Target, from human Toll-like receptor 5 (TLR5): YKYDAYLCFSSKDFTWVQNALLKHLDTQYSDQNRFNLCFEERDFVPGENRIANIQDAIWNSRKIVCLVSRHFLRDGWCLEAFSYAQGRCLSDLNSALIMVVVGSLSQYQLMKHQSIRGFVQKQQYLRWPEDLQDVGWFLHKLSQQI

Starting nanobody: EVQLVESGGGLVQPGGSLRLSCAASGFTFYDYYMGWFRQAPGQEREFVALITMSGGSTLYSDSAKGRFTISRDNAKNTVYLQMNSLKPEDTGVYFCAAVEHAYGAEQEYDYWGQGTQVTVSS

Folding the sequences together gives this model.
């Protein structure tokens, strides 16, 4: 695989992704970080079809991390990417797809979205911690799944 | 329409204390992290403190740790910044801000207040 993980997120979450994830996980942000990550703002080819870029990122990445916020759920491209990534994982459900819930989203609110419902019902997701002292532990758990 | 209105700024001597308040309206306050930022003349806006939706967790800049305390009252839709042991370096305009989720200083916050002036005269 070209990448350890593709990070799928709404562009409205990019600053949070930089501060919370990229600065601590991505080798291009620090040589002490562990993972070669892919994300749209840096790694997509300008001028190519956005669906083609998303599909290439999913197939060229060992893991797919979907950062599910309210912005993610309102973005049809993010939901399409989630559904496409599930299709890649058909033979071993969820082995490559990691779901992370971000922000004030209840299980009831998440269950309204068909694309993610299977993960939500099985409680197969990590949650960005409200207790910010737990961020180090969260990053450790996410790193174990990548 | 969303409004964040800061108050409690003023002139104080070094070593003094101030308590800032930020009253919020026009959005679901409980769904938002609240933050305080400050800006000295000729400087970029810098992060001071952040508090989570329930008030269960806080984050401080290095300059604020041990001197400043952020708190919130979700019943009053208000966030506070208690500033103790004030120094001339703390002089600036203090802004409150709201965002659905954040980690640290360089976030794009959804909503901003107009600011309140804090002056620590030496």
């Amino acid at each position: 695989y070209k990448y350890d993980a593709y990070l799928c997120f709404s562009s409205k979450d990019f600053t949070w992704v930089q501060n919370a994830l990229l600065k601590h996980l991505d080798t291009q942000y620090s040589d002490q970080n562990r993972f070669n990550l892919c994300f749209e703002e840096r790694d997509f080819v300008p001028g190519e079809n956005r669906i083609a870029n998303i599909q290439d990122a999913i197939w060229n990445s060992r893991k797919i991390v979907c950062l599910v916020s309210r912005h993610f759920l309102r973005d049809g491209w993010c939901l399409e990417a989630f559904s496409y990534a599930q299709g890649r994982c058909l033979s071993d459900l969820n082995s490559a797809l990691i779901m992370v819930v971000v922000g004030s989203l209840s299980q009831y609110q998440l269950m309204k979205h068909q694309s993610i419902r299977g993960f939500v019902q099985k409680q197969q997701y990590l949650r960005w911690p409200e207790d910010l002292q737990d961020v180090g532990w969260f990053l450790h758990k996410l790193s174990q799944q990548i | 329409e969303v409004q964040l209105v800061e108050s409690g700024g003023g002139l104080v001597q070094p070593g003094g204390s101030l308590r800032l308040s930020c009253a919020a309206s026009g959005f679901t306050f409980y769904d938002y992290y609240m933050g305080w930022f400050r800006q000295a003349p000729g400087q970029e806006r810098e992060f001071v403190a952040l508090i989570t939706m329930s008030g269960g967790s806080t984050l401080y800049s290095d300059s604020a740790k041990g001197r400043f305390t952020i708190s919130r009252d979700n019943a009053k839709n208000t966030v506070y910044l208690q500033m103790n042991s004030l120094k001339p370096e703390d002089t600036g305009v203090y802004f409150c801000a709201a965002v659905e989720h954040a980690y640290g200083a360089e976030q794009e916050y959804d909503y901003w207040g107009q600011g309140t002036q804090v002056t620590v005269s030496s």

The site on TLR5 combines helical residues, including Asp13, Trp16, Asn19, Arg70 and Leu132, with Val102 on a strand and loops bearing Gly103, Ser104 and Trp128 through Asp131. The nanobody's CDR1 meets target Ser104, CDR2 lies around Glu130, and CDR3 reaches Trp16 and Arg70. Numbering runs sequentially along each chain and follows no antibody scheme.

Binding was never measured, and every structure and effect here is a computer prediction. Each variant is compared with the parent sequence, the best design up to that point.

Q: What does the swap H101D do in CDR3?

A: Predicted affinity falls sharply. The binder's His101 hydrogen-bonds to target Asp13 and rests against Trp16 and Val102, whereas the variant cannot be placed reliably. Aspartate probably suffers both from lacking a ring and from bringing a negative charge near Asp13.

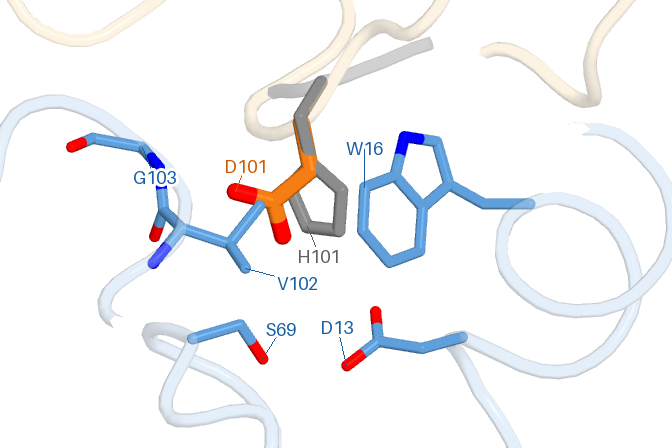
H101D beside target Asp13, Trp16 and Val102, with the old side chain gray, the new one orange and target residues blue. Throughout, dashed lines are the polar contacts of just the one model drawn; some don't hold up in repeat predictions, and the text doesn't count them.

Q: How does E100Q, one position earlier, fare?

A: The predicted effect is strongly negative. The binder's Glu100 forms a salt bridge with target Arg70, and with glutamine no dependable binding geometry emerges. The two side chains are nearly the same size, which points to the lost charge as the cause.

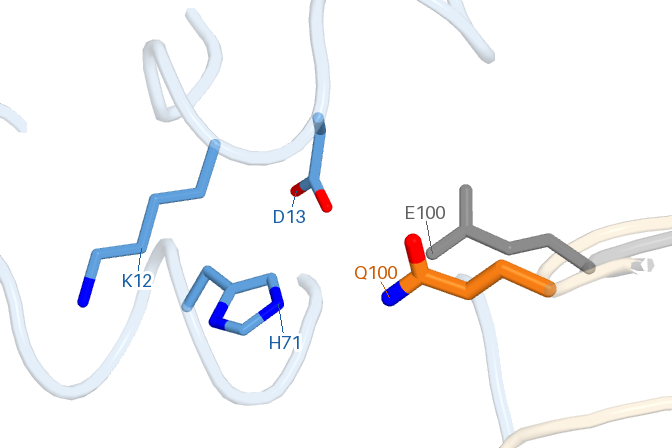
E100Q near target Lys12, Asp13 and His71, with the old binder superimposed on the new pose.

Q: What happens with H101Y?

A: Predicted binding is improved, and this variant becomes the parent sequence. Tyrosine gives up the bond to target Asp13 but keeps Trp16 and Val102, adds Ser69, His71 and Gly103, and hydrogen-bonds to the Arg70 backbone. The larger ring seems to fill this patch more fully. Elsewhere, binder Tyr33 and Ala102 gain bonds to target Glu130 and Trp128 respectively, while CDR2 lets go of Leu132.

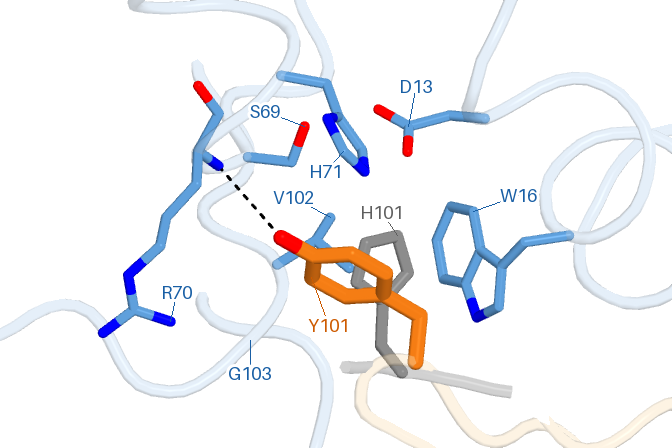
H101Y among target Trp16, Ser69, Arg70, His71, Val102 and Gly103.

Q: What comes of pairing Y33S in CDR1 with A102I in CDR3?

A: The pair is computed to be unfavorable. Binder Tyr33 lies against target Glu130 and bonds to its backbone, but the short serine makes no lasting contact. Isoleucine adds contact with target Glu130 and keeps alanine's backbone bond to Trp128, while losing the one to Trp16. CDR2 also loses backbone bonds to Glu130. Either swap could be responsible.

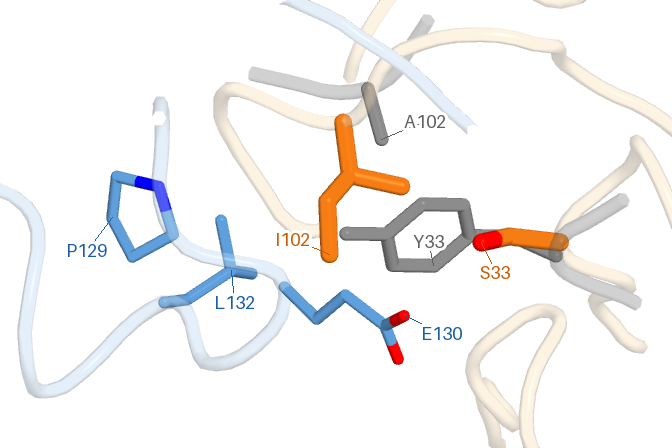
Y33S and A102I near target Pro129, Glu130 and Leu132.

Q: And T52H with M53L, both in CDR2?

A: Predicted binding is greatly reduced. Binder Thr52 and Met53 both sit against target Glu130, with methionine also reaching Ser104, but the variant's placement is too uncertain to compare. A bulky ring or a branched chain may fit poorly here, though their effects cannot be separated.

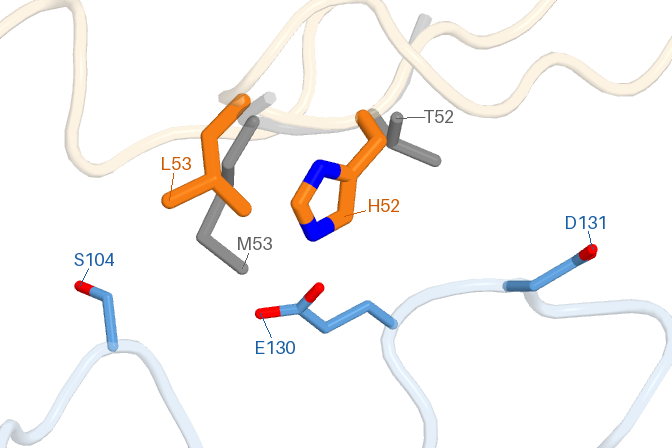
T52H and M53L beside target Ser104, Glu130 and Asp131.

Q: What does A102L do on its own?

A: Predicted affinity falls steeply, and no trustworthy complex results. The binder's Ala102 touches target Leu132 while its backbone bonds to Trp16 and Trp128. Leucine's forked side chain may be hard to accommodate with the backbone held so close.

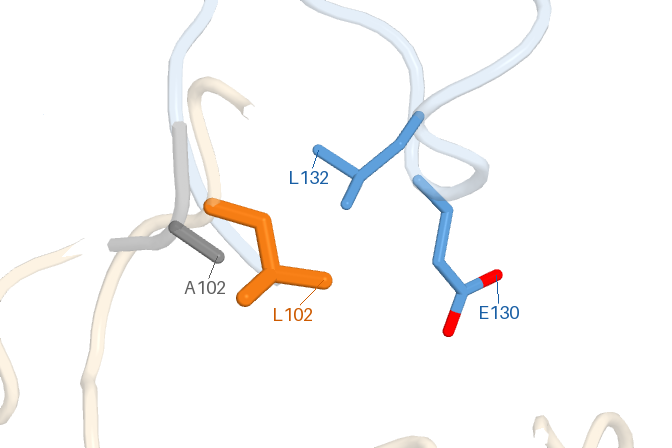
A102L next to target Glu130 and Leu132.

Q: How about A102M together with Y30S in CDR1?

A: The predicted effect is positive, and both swaps enter the parent sequence. Methionine preserves alanine's two backbone bonds and its contact with target Leu132, perhaps because an unbranched chain can bend to fit. Binder position 30 only grazes target Ser104 before and after. These contacts do not explain the gain or assign it to either swap.

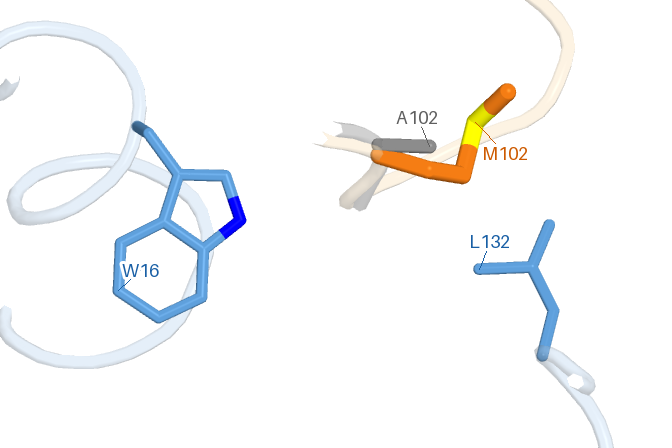
A102M with target Trp16 and Leu132.

Q: What is the effect of D31W in CDR1?

A: Predicted binding is essentially unchanged, so the binder keeps Asp31. Aspartate makes a salt bridge to target Arg70 and a hydrogen bond to Ser104. Tryptophan instead leans on Arg70, and binder Thr52 gains a bond to target Glu130. Aromatic rings often pair well with arginine, which may offset the lost polar contacts.

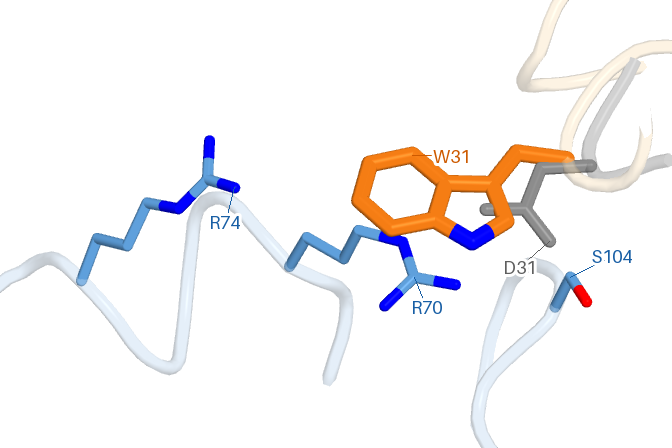
D31W near target Arg70, Arg74 and Ser104.

Q: How does CDR2 respond to M53R?

A: Predicted affinity falls. Arginine trades methionine's packing against target Ser104 and Glu130 for contact with Gly103. Binder Ser54 loses a bond to target Glu130, and Tyr101 its bond to the Arg70 backbone. No salt bridge forms with Glu130, so the new charge may go uncompensated.

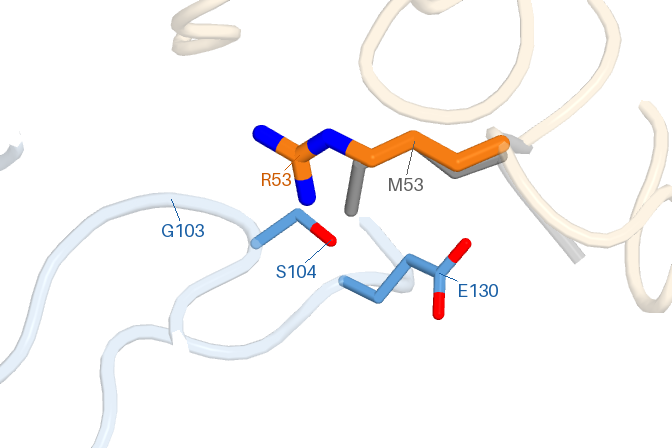
M53R beside target Gly103, Ser104 and Glu130.

Q: And M53F at the same position?

A: Predicted affinity rises, and the swap is carried forward. Phenylalanine retains methionine's contacts with target Ser104 and Glu130 and adds Gly103, while binder Thr52 gains a hydrogen bond to Glu130. A flat, uncharged ring plausibly covers these loops better.

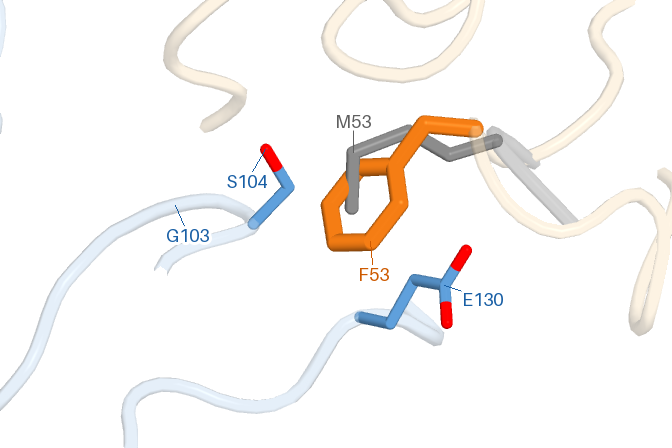
M53F beside target Gly103, Ser104 and Glu130.

Q: What follows from T52S in CDR2 plus G104D in CDR3?

A: The pair is computed to be slightly favorable and joins the parent sequence. Serine, like threonine, has a hydroxyl and hydrogen-bonds to target Glu130. Binder position 104 merely brushes target Leu132 either way. Binder Phe53 loses its backbone bond to Glu130, and Asp31 its packing against target Ser104, so the contacts leave the small gain unexplained.

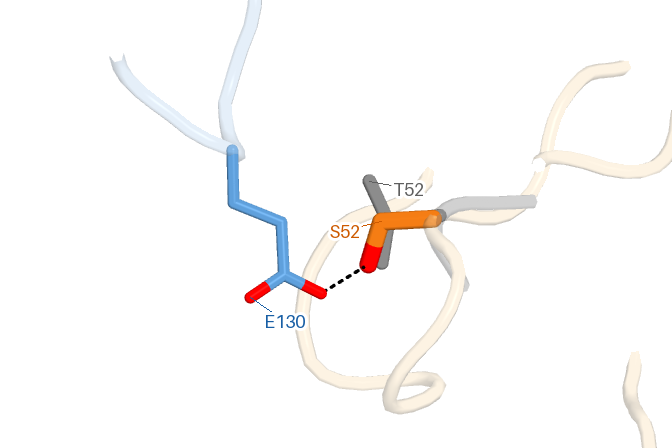
T52S next to target Glu130.

Q: What if F53R is combined with Y103W in CDR3?

A: Predicted binding is reduced. Arginine again loses packing against target Ser104 and Glu130, although the backbone bond to Glu130 returns. Tryptophan adds contact with target Thr15 but lacks tyrosine's hydrogen bond to Asn19, and binder Tyr101 loses its bond to Arg70. The earlier M53R result casts suspicion on arginine, while tryptophan's share is unknown.

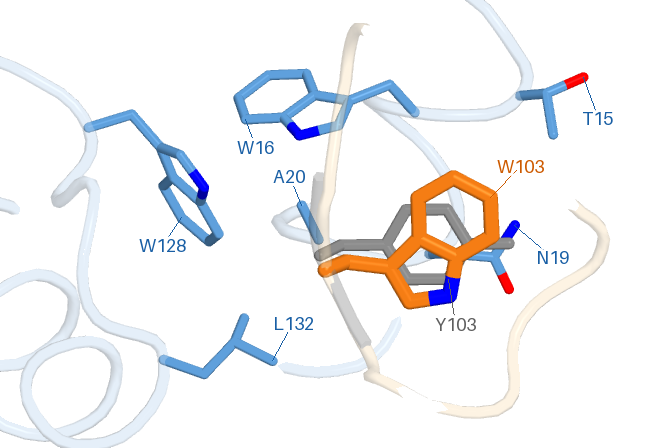
Y103W among target Thr15, Trp16, Asn19 and Ala20.

Q: Where does M102F lead?

A: The predicted effect is large and negative. Phenylalanine makes the same contacts as methionine, but its neighbors change: binder Tyr101 loses its bond to target Arg70, and Tyr103 no longer rests on Trp16. The rigid ring may displace CDR3, at a cost that new contacts from CDR1 and CDR2 do not repay.

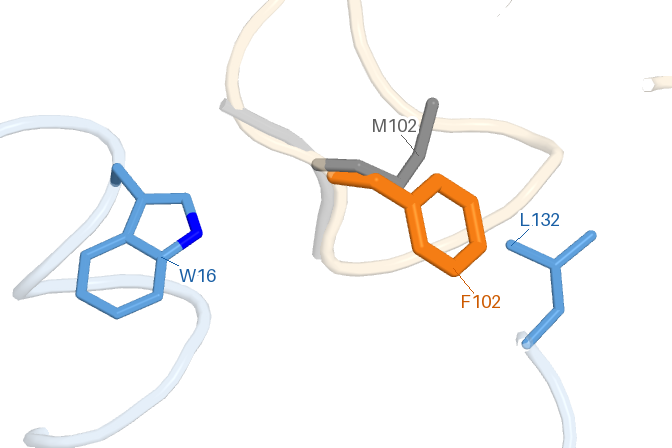
M102F with target Trp16 and Leu132.

Q: What does S57Y do in CDR2?

A: Predicted affinity stays about level, and serine remains. The binder's Ser57 touches and hydrogen-bonds to target Asp131. Tyrosine drops that bond but lies across both Glu130 and Asp131, apparently an even trade.

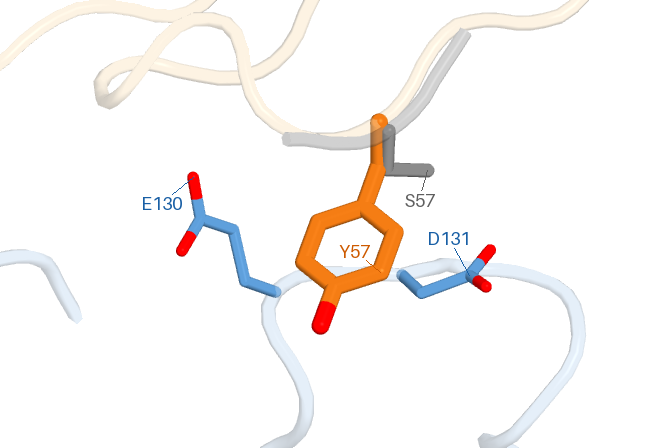
S57Y beside target Glu130 and Asp131.

The best design overall carries Y30S, T52S, M53F, H101Y, A102M and G104D. Its interface is modelled with confidence, and its predicted binding is greatly improved over the start.

Its sequence: EVQLVESGGGLVQPGGSLRLSCAASGFTFSDYYMGWFRQAPGQEREFVALISFSGGSTLYSDSAKGRFTISRDNAKNTVYLQMNSLKPEDTGVYFCAAVEYMYDAEQEYDYWGQGTQVTVSS

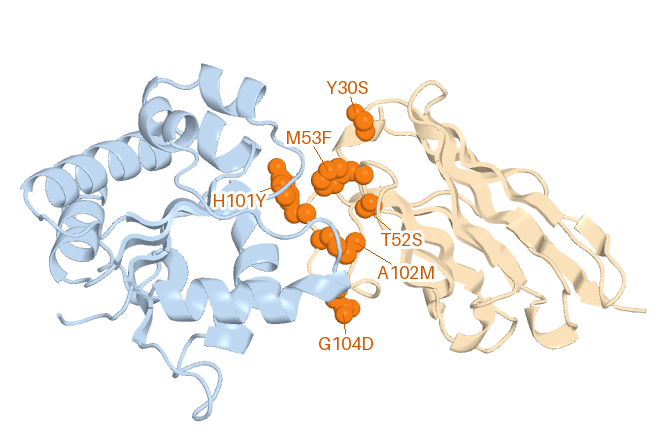
The final complex, with TLR5 pale blue, the nanobody pale orange and side chains that differ from the start as orange spheres.

Against this TLR5 site, the predictions favor an interface built on binder positions 100 to 103. That means a negative charge at 100 for target Arg70, a tyrosine at 101 spanning Trp16 and Val102, and a residue at 102 that lets its backbone bond to Trp16 and Trp128, apparently best an unbranched one such as methionine or alanine. Binder Tyr103 completes the stretch against target Trp16, Asn19 and Ala20.

Around target Glu130 and Asp131, the favored design places Tyr33, an uncharged aromatic at 53, and small hydroxyl side chains at 52, 54 and 57, though 57 also tolerates tyrosine, as 31 does tryptophan. The predictions argue against neutralizing position 100, and against aspartate at 101, leucine or phenylalanine at 102, and arginine at 53.